A histidine on a surface loop marks this binding site, with aspartates, tyrosines and a leucine nearby. The target is a copper-binding protein of the plastocyanin/azurin family from Aliamphritea, possibly just one domain of it, and the binder is a nanobody.

Target sequence: MPGKTELSKQVVNNQLPDISRRNWLFRVMQLGGALALPVPLVSLAAQQYKVSIQSFAFVPAQLKVAPGDQITWFNEDIVPHTATAKDHSWDTGIIEPGQQVTVQIPAGAGAEYYCLYHPMMLGSIS

Starting nanobody: QVQLAESGGGLVQPGGSLRLSCSASGGFSRITLMGWYRQAPGKQRELVASINFIVDDYTNYADSVKGRFTISRDNVEKRVYLEMNNLKPEDTAVYYCNARASGVSYWGQGTQVTVSS

In silico complex, binder last:
């Protein structure tokens, strides 16, 4: 839910610097009593994150996500892996070499996960 | 299709024991995880115990059952068991077997466990 204009300078205030476009709109709308338009365009689509599986490790091993976000695991090893919550609340299933799997993280999901093939491969989400 | 059949539920007095069994049939070379969930009237279904079906000795338990319940599996027969000891009235629920295969959950029909005097 980014959207700040540290934002590639494209939209100061939502859409541009263009954000100035919105300022133009306010100026034009001063006809009868300014309307205070709330403009927190906090775009709250689910975010998508990536975790690489390489050398028997999750990279990054720790990832901060919100409920409803999606995580895609890419298996860059030559053996199969899984990412499986220790509390069994979610699981990717088998990710064959070179494949990827995306999971939407449920609310209340367990914070720690591991590979069912290699239980010492640990990751966490928060 | 993966089909799961539970057995072993019933009525038992507090402090008693039961053993649940779940067998899986169908194309099961891809089962990676099995477990038991339960749902009491008016409550959400909750995990009770799960077991890694790829390597031995990796289990997980809900805090409320640790030390009283033990999950185990039979690699040859594609079965999972739940040994329930020192049963309490709050363990009363329908118990469901679950299997994960290829990222999909499959569920049994449930077996009733009732702990009552």
């Amino acid at each position: 839910m980014p959207g700040k204009t540290e934002l590639s300078k494209q939209v100061v205030n939502n859409q541009l610097p263009d954000i100035s476009r919105r300022n133009w709109l306010f100026r034009v709308m001063q006809l009868g009593g300014a309307l205070a338009l709330p403009v927190p365009l906090v775009s709250l689509a689910a975010q998508q994150y990536k975790v690489s599986i390489q050398s028997f490790a999750f990279v990054p091993a720790q990832l901060k996500v919100a409920p409803g976000d999606q995580i895609t695991w890419f298996n860059e090893d030559i053996v199969p892996h899984t990412a499986t919550a220790k509390d069994h609340s979610w699981d990717t299933g088998i990710i064959e070499p070179g494949q990827q799997v995306t999971v939407q993280i449920p609310a209340g999901a367990g914070a720690e996960y591991y590979c069912l093939y290699h239980p010492m491969m640990l990751g966490s989400i928060s | 299709q993966v089909q799961l059949a539970e057995s072993g539920g019933g009525l038992v007095q507090p402090g008693g024991s039961l053993r649940l069994s779940c067998s899986a049939s169908g194309g099961f070379s891809r089962i990676t995880l099995m477990g038991w969930y339960r749902q009491a009237p008016g409550k959400q279904r909750e995990l009770v115990a799960s077991i890694n079906f790829i390597v031995d000795d990796y289990t997980n338990y809900a805090d409320s059952v640790k030390g009283r319940f033990t999950i185990s599996r039979d690699n040859v027969e594609k079965r999972v068991y739940l040994e329930m000891n020192n049963l309490k009235p709050e363990d009363t629920a329908v118990y469901y077997c679950n299997a994960r295969a290829s990222g999909v959950s499959y569920w049994g029909q449930g077996t009733q466990v009732t702990v009552s005097s």

All structures and outcomes here come from computation, not experiment. Residues are numbered sequentially along each chain, without an antibody numbering scheme. Every substitution is made in the binder, on the best design so far, called the template.

## Design 1: position 103

Q: Could asparagine in place of Gly103 cost the binder some of its grip on the target?

A: Yes, the predicted grip loosens. This CDR3 glycine only grazes the target's Thr92 and Gly93, and the variant cannot be placed reliably. Perhaps a side chain lacks room here, or the loop needs glycine's flexibility. The starting design remains the template.

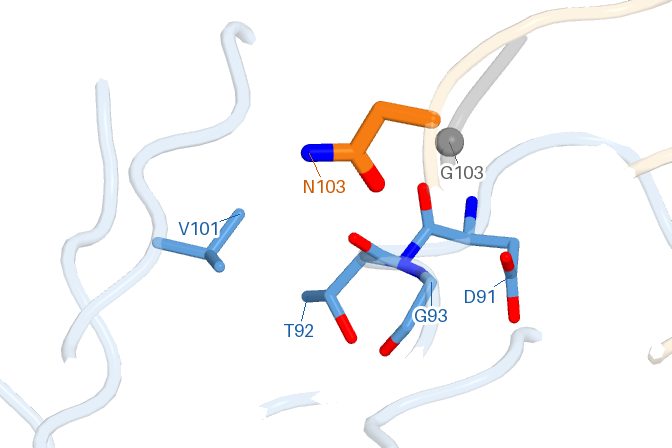
Asparagine in place of Gly103, laid onto the earlier pose near the target's Asp91, Thr92 and Gly93, with the old side chain gray, the new one orange and target residues blue. Only one of the repeated predictions is pictured each time, with dashes for its possible hydrogen bonds; the text counts only contacts that most of the models share.

## Design 2: positions 52 and 100

Q: How would you characterise binding with aspartate in place of Asn52 and histidine in place of Arg100?

A: Impaired, by prediction. In the template, Asn52 of CDR2 rests against the target's Leu116 and hydrogen-bonds to its backbone, while Arg100 of CDR3 forms a salt bridge and a backbone hydrogen bond with the target's Asp91. The variant has no dependable pose. Aspartate lacks asparagine's hydrogen-bond donor, and histidine is shorter than arginine and mostly neutral, so either could be responsible. Neither is kept.

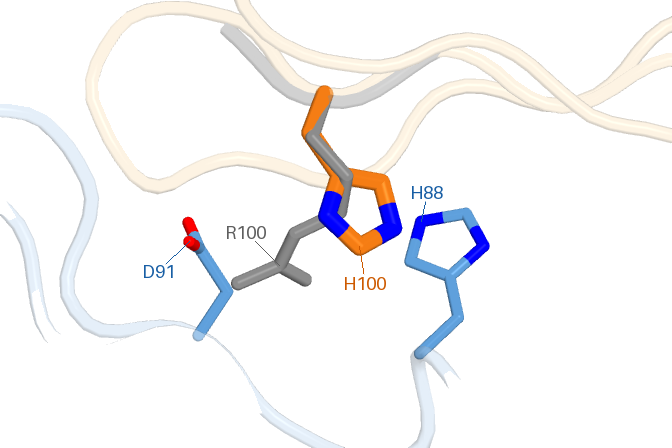
Histidine in place of Arg100, laid onto the earlier pose beside the target's His88 and Asp91.

## Design 3: positions 55 and 58

Q: With tyrosine in place of Val55 and aspartate in place of Tyr58, would binding be weaker or stronger?

A: Stronger, the prediction says. In CDR2, Val55 only brushes the target's Leu116 and Tyr117, whereas the new tyrosine lies against Tyr117. Position 58 trades contact with the target's Pro119 for a hydrogen bond to its Tyr114, whose hydroxyl is a natural partner for a carboxylate.

The binder also repositions. Its Thr32 gains a hydrogen bond to the target's Asp91 and contact with Gly93 and Leu116, while its framework residues Leu47 and Asn60 let go of the target's Asp87 and Lys86. The credit cannot be divided, and both substitutions enter the template.

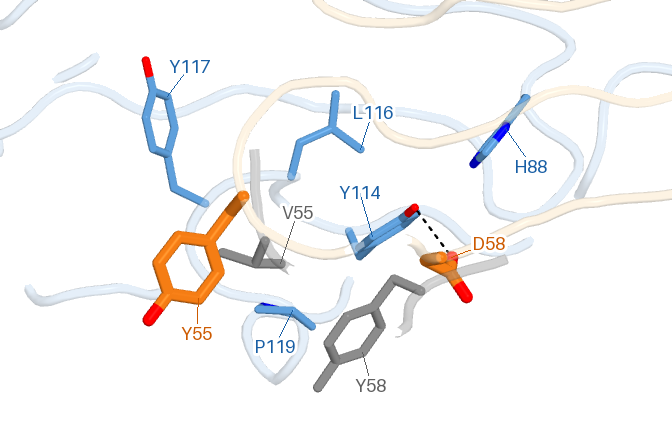
Tyrosine in place of Val55 and aspartate in place of Tyr58, with the target's Tyr114, Leu116, Tyr117 and Pro119.

## Design 4: position 32

Q: True or false: tyrosine in place of Thr32 boosts affinity.

A: False; predicted affinity goes down. Thr32 in CDR1 hydrogen-bonds to the target's Asp91 and touches Gly93, Ile94 and Leu116. Tyrosine keeps the bond and leans on Asp91 and Leu116, but leaves Gly93 and Ile94. The binder moves, and despite new contacts elsewhere, its Ile54 loses the target's Ile94 and Leu116. The large ring may be displacing useful nonpolar packing. Threonine stays.

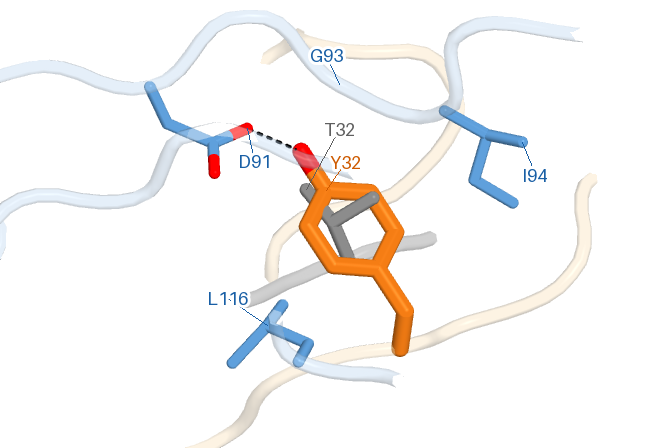
Tyrosine in place of Thr32, with the target's Asp91, Gly93, Ile94 and Leu116.

## Design 5: positions 32 and 57

Q: Could tyrosine in place of Thr32, together with glycine in place of Asp57, cost the binder some grip?

A: Yes, the modelled grip loosens. This time the ring keeps all of threonine's partners, and position 57 in CDR2 has no lasting contact before or after. The binder shifts and its Leu33 loses the target's Asp91, but the contacts give no clear explanation. The template is unchanged.

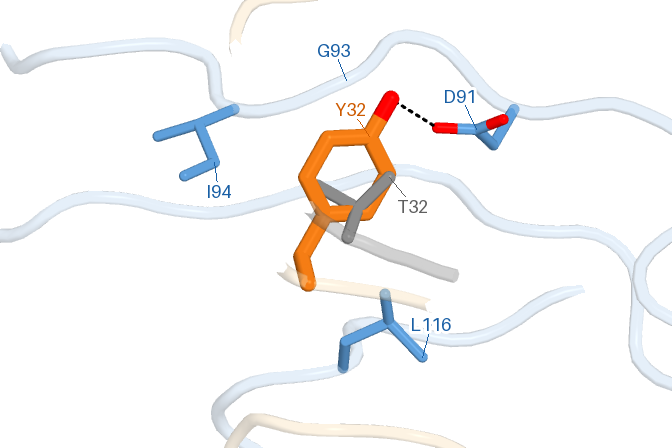
Tyrosine in place of Thr32, beside the target's Asp91, Gly93, Ile94 and Leu116.

## Design 6: position 54

Q: What is the binding outcome of leucine in place of Ile54?

A: Impaired binding is predicted. Ile54 in CDR2 spans the target's Ile94, Leu116 and Tyr117, while leucine, branching farther from the backbone, misses Ile94. The binder settles differently, gaining contacts with the target's Asp87 and Trp90, but its Thr32 loses Asp91, Gly93 and Leu116. A small change of shape seems to disturb the neighbouring loop. Isoleucine stays.

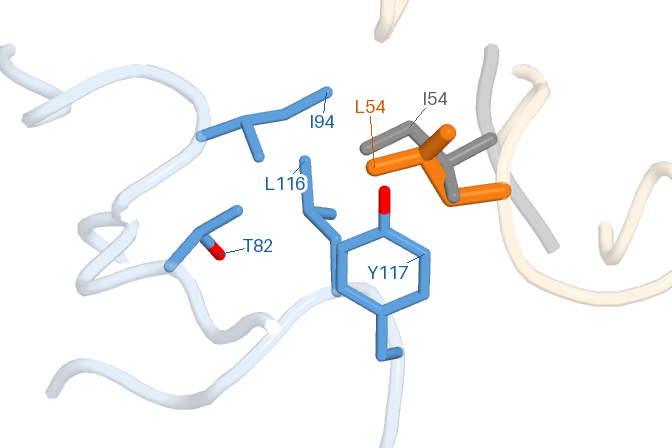
Leucine in place of Ile54, with the target's Ile94, Leu116 and Tyr117.

## Design 7: position 53

Q: Would methionine in place of Phe53 make binding weaker or stronger?

A: Most likely stronger, as computed. Neither side chain has a steady contact with the target, and the binder's Ile54 even loses the target's Ile94. The contacts do not explain the gain, which may arise within CDR2 itself. Met53 joins the template.

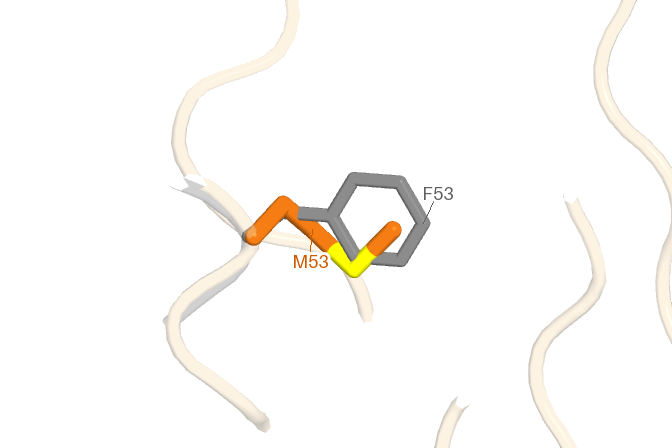
Methionine in place of Phe53, with the old binder laid onto the new pose and no target residue close enough to draw.

## Design 8: position 32

Q: True or false: with Met53 present, tyrosine in place of Thr32 boosts affinity.

A: False; computed affinity falls. Tyrosine retains threonine's partners, and the binder's Arg30 and Arg100 gain salt bridges to the target's Glu96 and Asp91. Yet the binder moves and, as in Design 4, its Ile54 loses the target's Leu116. Added salt bridges evidently do not guarantee a better design. The substitution is dropped.

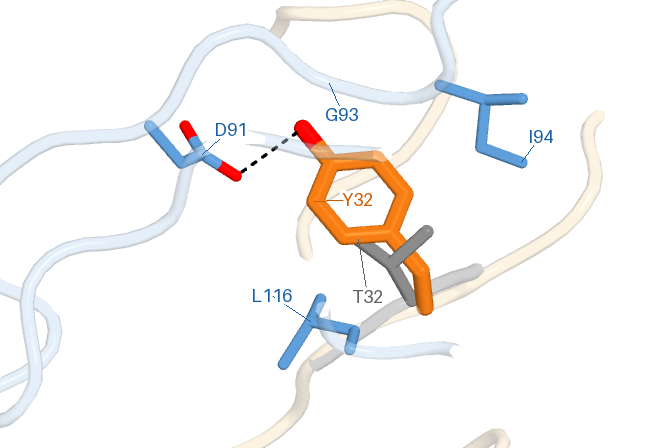
Tyrosine in place of Thr32 near the target's Asp91, Gly93, Ile94 and Leu116, with the old binder laid onto the new pose.

## Design 9: positions 50 and 52

Q: Could arginine in place of Ser50 and aspartate in place of Asn52 cost the binder some grip?

A: Yes, the predicted grip loosens sharply. In the template, Ser50 of CDR2 nestles against the target's His88 and hydrogen-bonds to it, and Asn52 holds the backbone of the target's Leu116. No credible pose emerges for the variant. Bulky arginine and charged aspartate may each disturb a close polar fit. Both are discarded.

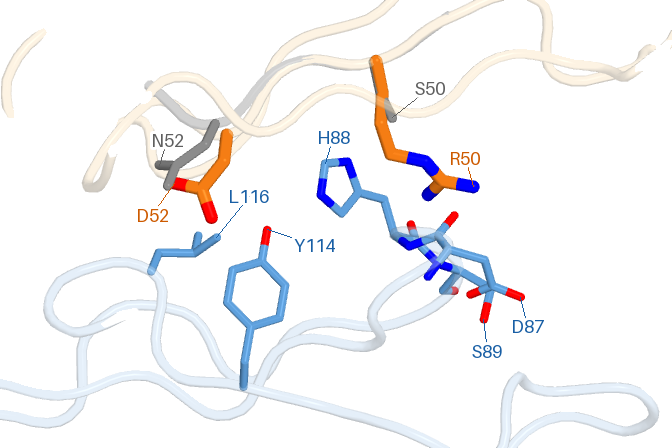
Arginine in place of Ser50 and aspartate in place of Asn52, laid onto the earlier pose near the target's His88, Tyr114 and Leu116.

## Design 10: positions 32, 54, 55 and 56

Q: How would you characterise binding with tyrosine in place of Thr32, leucine in place of Ile54, valine in place of Tyr55 and glutamate in place of Asp56?

A: Improved, by prediction. Tyr32 keeps the hydrogen bond to the target's Asp91 and covers Asp91, Gly93, Ile94 and Leu116. Leu54 preserves contact with the target's Leu116 and Tyr117, and Val55 with Tyr117 and Pro119. Glu56 gives up a faint touch on Pro119. The binder's Arg30 now reaches the target's Ile94, and its Arg100 forms a salt bridge with Asp91.

Tyr32 and Leu54 each fare worse alone, so context matters. They may fit around Leu116 better as a pair, though the other substitutions could contribute. All four enter the template.

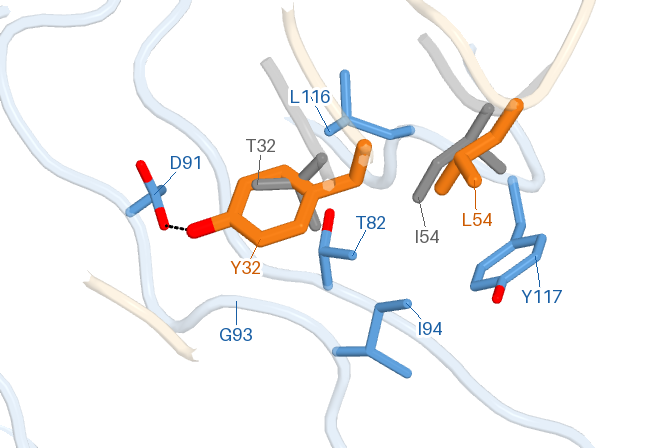
Tyrosine in place of Thr32 and leucine in place of Ile54, with the target's Asp91, Gly93, Ile94, Leu116 and Tyr117.

## Design 11: position 52

Q: Would histidine in place of Asn52 make binding weaker or stronger?

A: Much weaker, the prediction says. Asparagine's compact amide bonds to the backbone of the target's Leu116, and with histidine the binder finds no reliable placement. Like the aspartate tried earlier, the ring probably cannot reproduce that bond, and here the substitution acts alone. Asn52 stays.

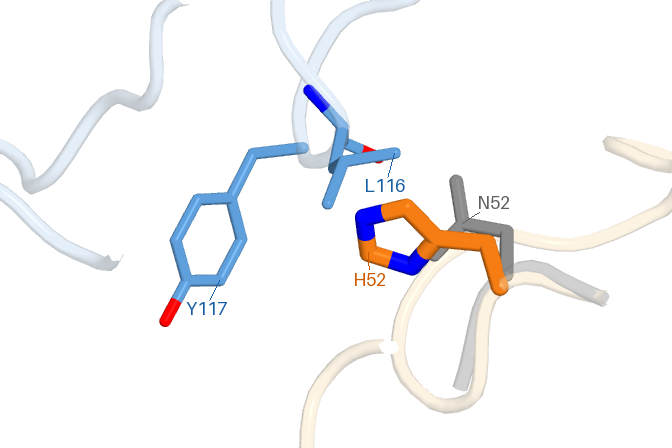
Histidine in place of Asn52, laid onto the earlier pose beside the target's Leu116 and Tyr117.

## Design 12: positions 50 and 54

Q: True or false: arginine in place of Ser50 with tyrosine in place of Leu54 boosts affinity.

A: False; predicted affinity drops steeply. Arginine still touches the target's His88, now bonding to its backbone. Tyr54 keeps the target's Tyr117 but loses Leu116, and the binder's Val55 loses Tyr117. A new salt bridge from the binder's Arg30 to the target's Glu96 does not compensate. Either larger side chain may spoil the fit, and neither is kept.

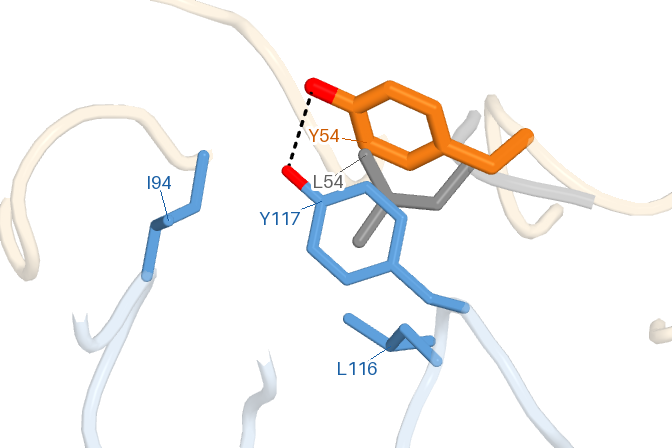
Tyrosine in place of Leu54 near the target's Ile94, Leu116 and Tyr117, with the old binder laid onto the new pose.

## Design 13: position 53

Q: Could threonine in place of Met53 cost the binder some grip?

A: No, the modelled grip stays about as before. Neither residue engages the target steadily, which may be why a small polar side chain is tolerated. The template keeps methionine.

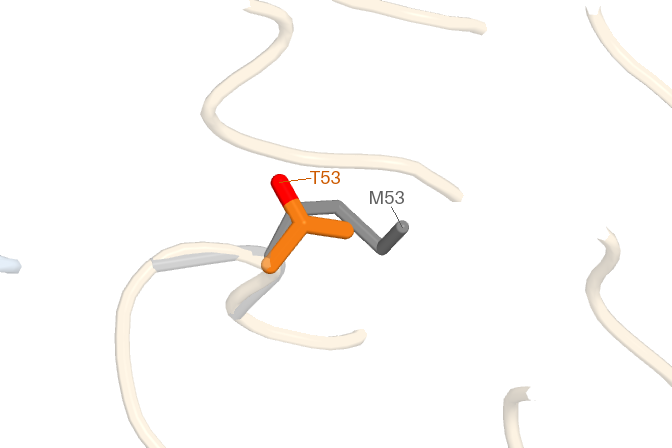
Threonine in place of Met53, with no target residue close enough to draw.

## Design 14: positions 30, 32, 54 and 58

Q: What is the binding outcome of serine in place of Arg30, tryptophan in place of Tyr32, serine in place of Leu54 and asparagine in place of Asp58?

A: Severely impaired binding is predicted. In the template these residues meet the target from Asp91 and Ile94 across to Tyr114, Leu116 and Tyr117, and the variant has no trustworthy pose. The serines remove packing surface, tryptophan lacks tyrosine's hydroxyl, and asparagine removes the charge facing Tyr114. No single cause can be picked out, and none of the substitutions is kept.

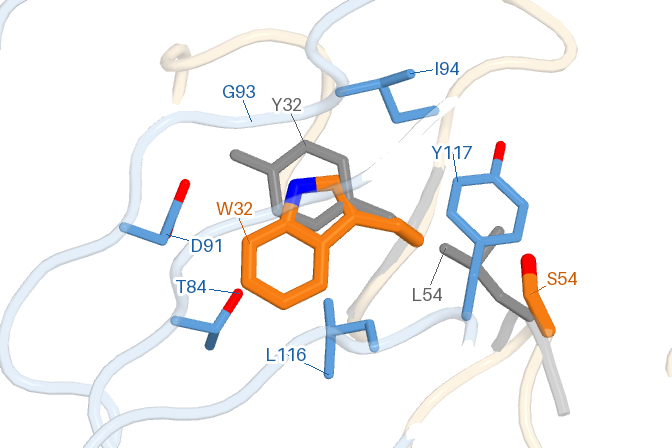
Tryptophan in place of Tyr32 and serine in place of Leu54, laid onto the earlier pose near the target's Asp91, Ile94, Leu116 and Tyr117.

## Design 15: positions 30 and 32

Q: With serine in place of Arg30 and aspartate in place of Tyr32, would binding be weaker or stronger?

A: Most likely weaker, as computed. Serine only skims the target's Ile94, where arginine rests firmly. Asp32 still touches the target's Leu116, but brings a negative charge close to Asp91 where tyrosine offers a hydrogen bond. The binder's Leu33 gains contact with Asp91, while its Arg100 loses the salt bridge. Repulsion and lost packing are both plausible causes. The template stands.

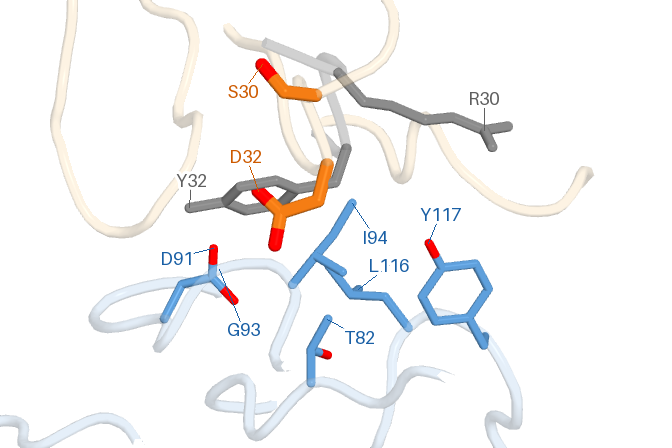
Aspartate in place of Tyr32 and serine in place of Arg30, with the target's Asp91, Gly93, Ile94 and Leu116.

## The resulting nanobody

Design 10 is the best overall, with a confidently modelled interface and far better predicted binding than the start. It carries Tyr32, Met53, Leu54, Glu56 and Asp58, with position 55 back to valine.

Final sequence: QVQLAESGGGLVQPGGSLRLSCSASGGFSRIYLMGWYRQAPGKQRELVASINMLVEDDTNYADSVKGRFTISRDNVEKRVYLEMNNLKPEDTAVYYCNARASGVSYWGQGTQVTVSS

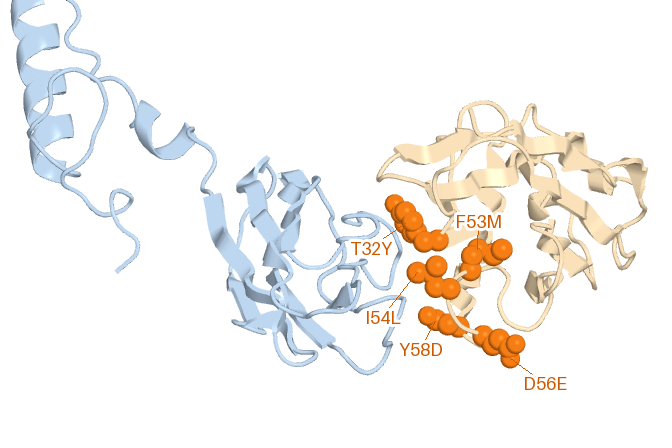
The whole final complex, with the target pale blue, the binder pale orange and the side chains that differ from the start as orange spheres.

## What the target wants

The predictions favor a binder that covers the target's Ile94, Leu116, Tyr117 and Pro119 and meets the polar groups around them. On the binder, that means aliphatic side chains at 33, 54 and 55, and Arg30 against the target's Ile94. Asn52 holds the backbone of the target's Leu116, small Ser50 meets its His88, and Asp58 bonds to its Tyr114.

The target's Asp91 is best served by arginine at binder position 100 and a hydroxyl at 32. Tyrosine there is favored only alongside Leu54, Val55 and Glu56. Position 53 does better with methionine than phenylalanine, and threonine serves about as well.

The predictions disfavor replacing the binder's Asn52 or putting asparagine in place of its Gly103. They also warn, through combined substitutions only, against arginine at 50, tyrosine or serine at 54, and a negative charge beside the target's Asp91.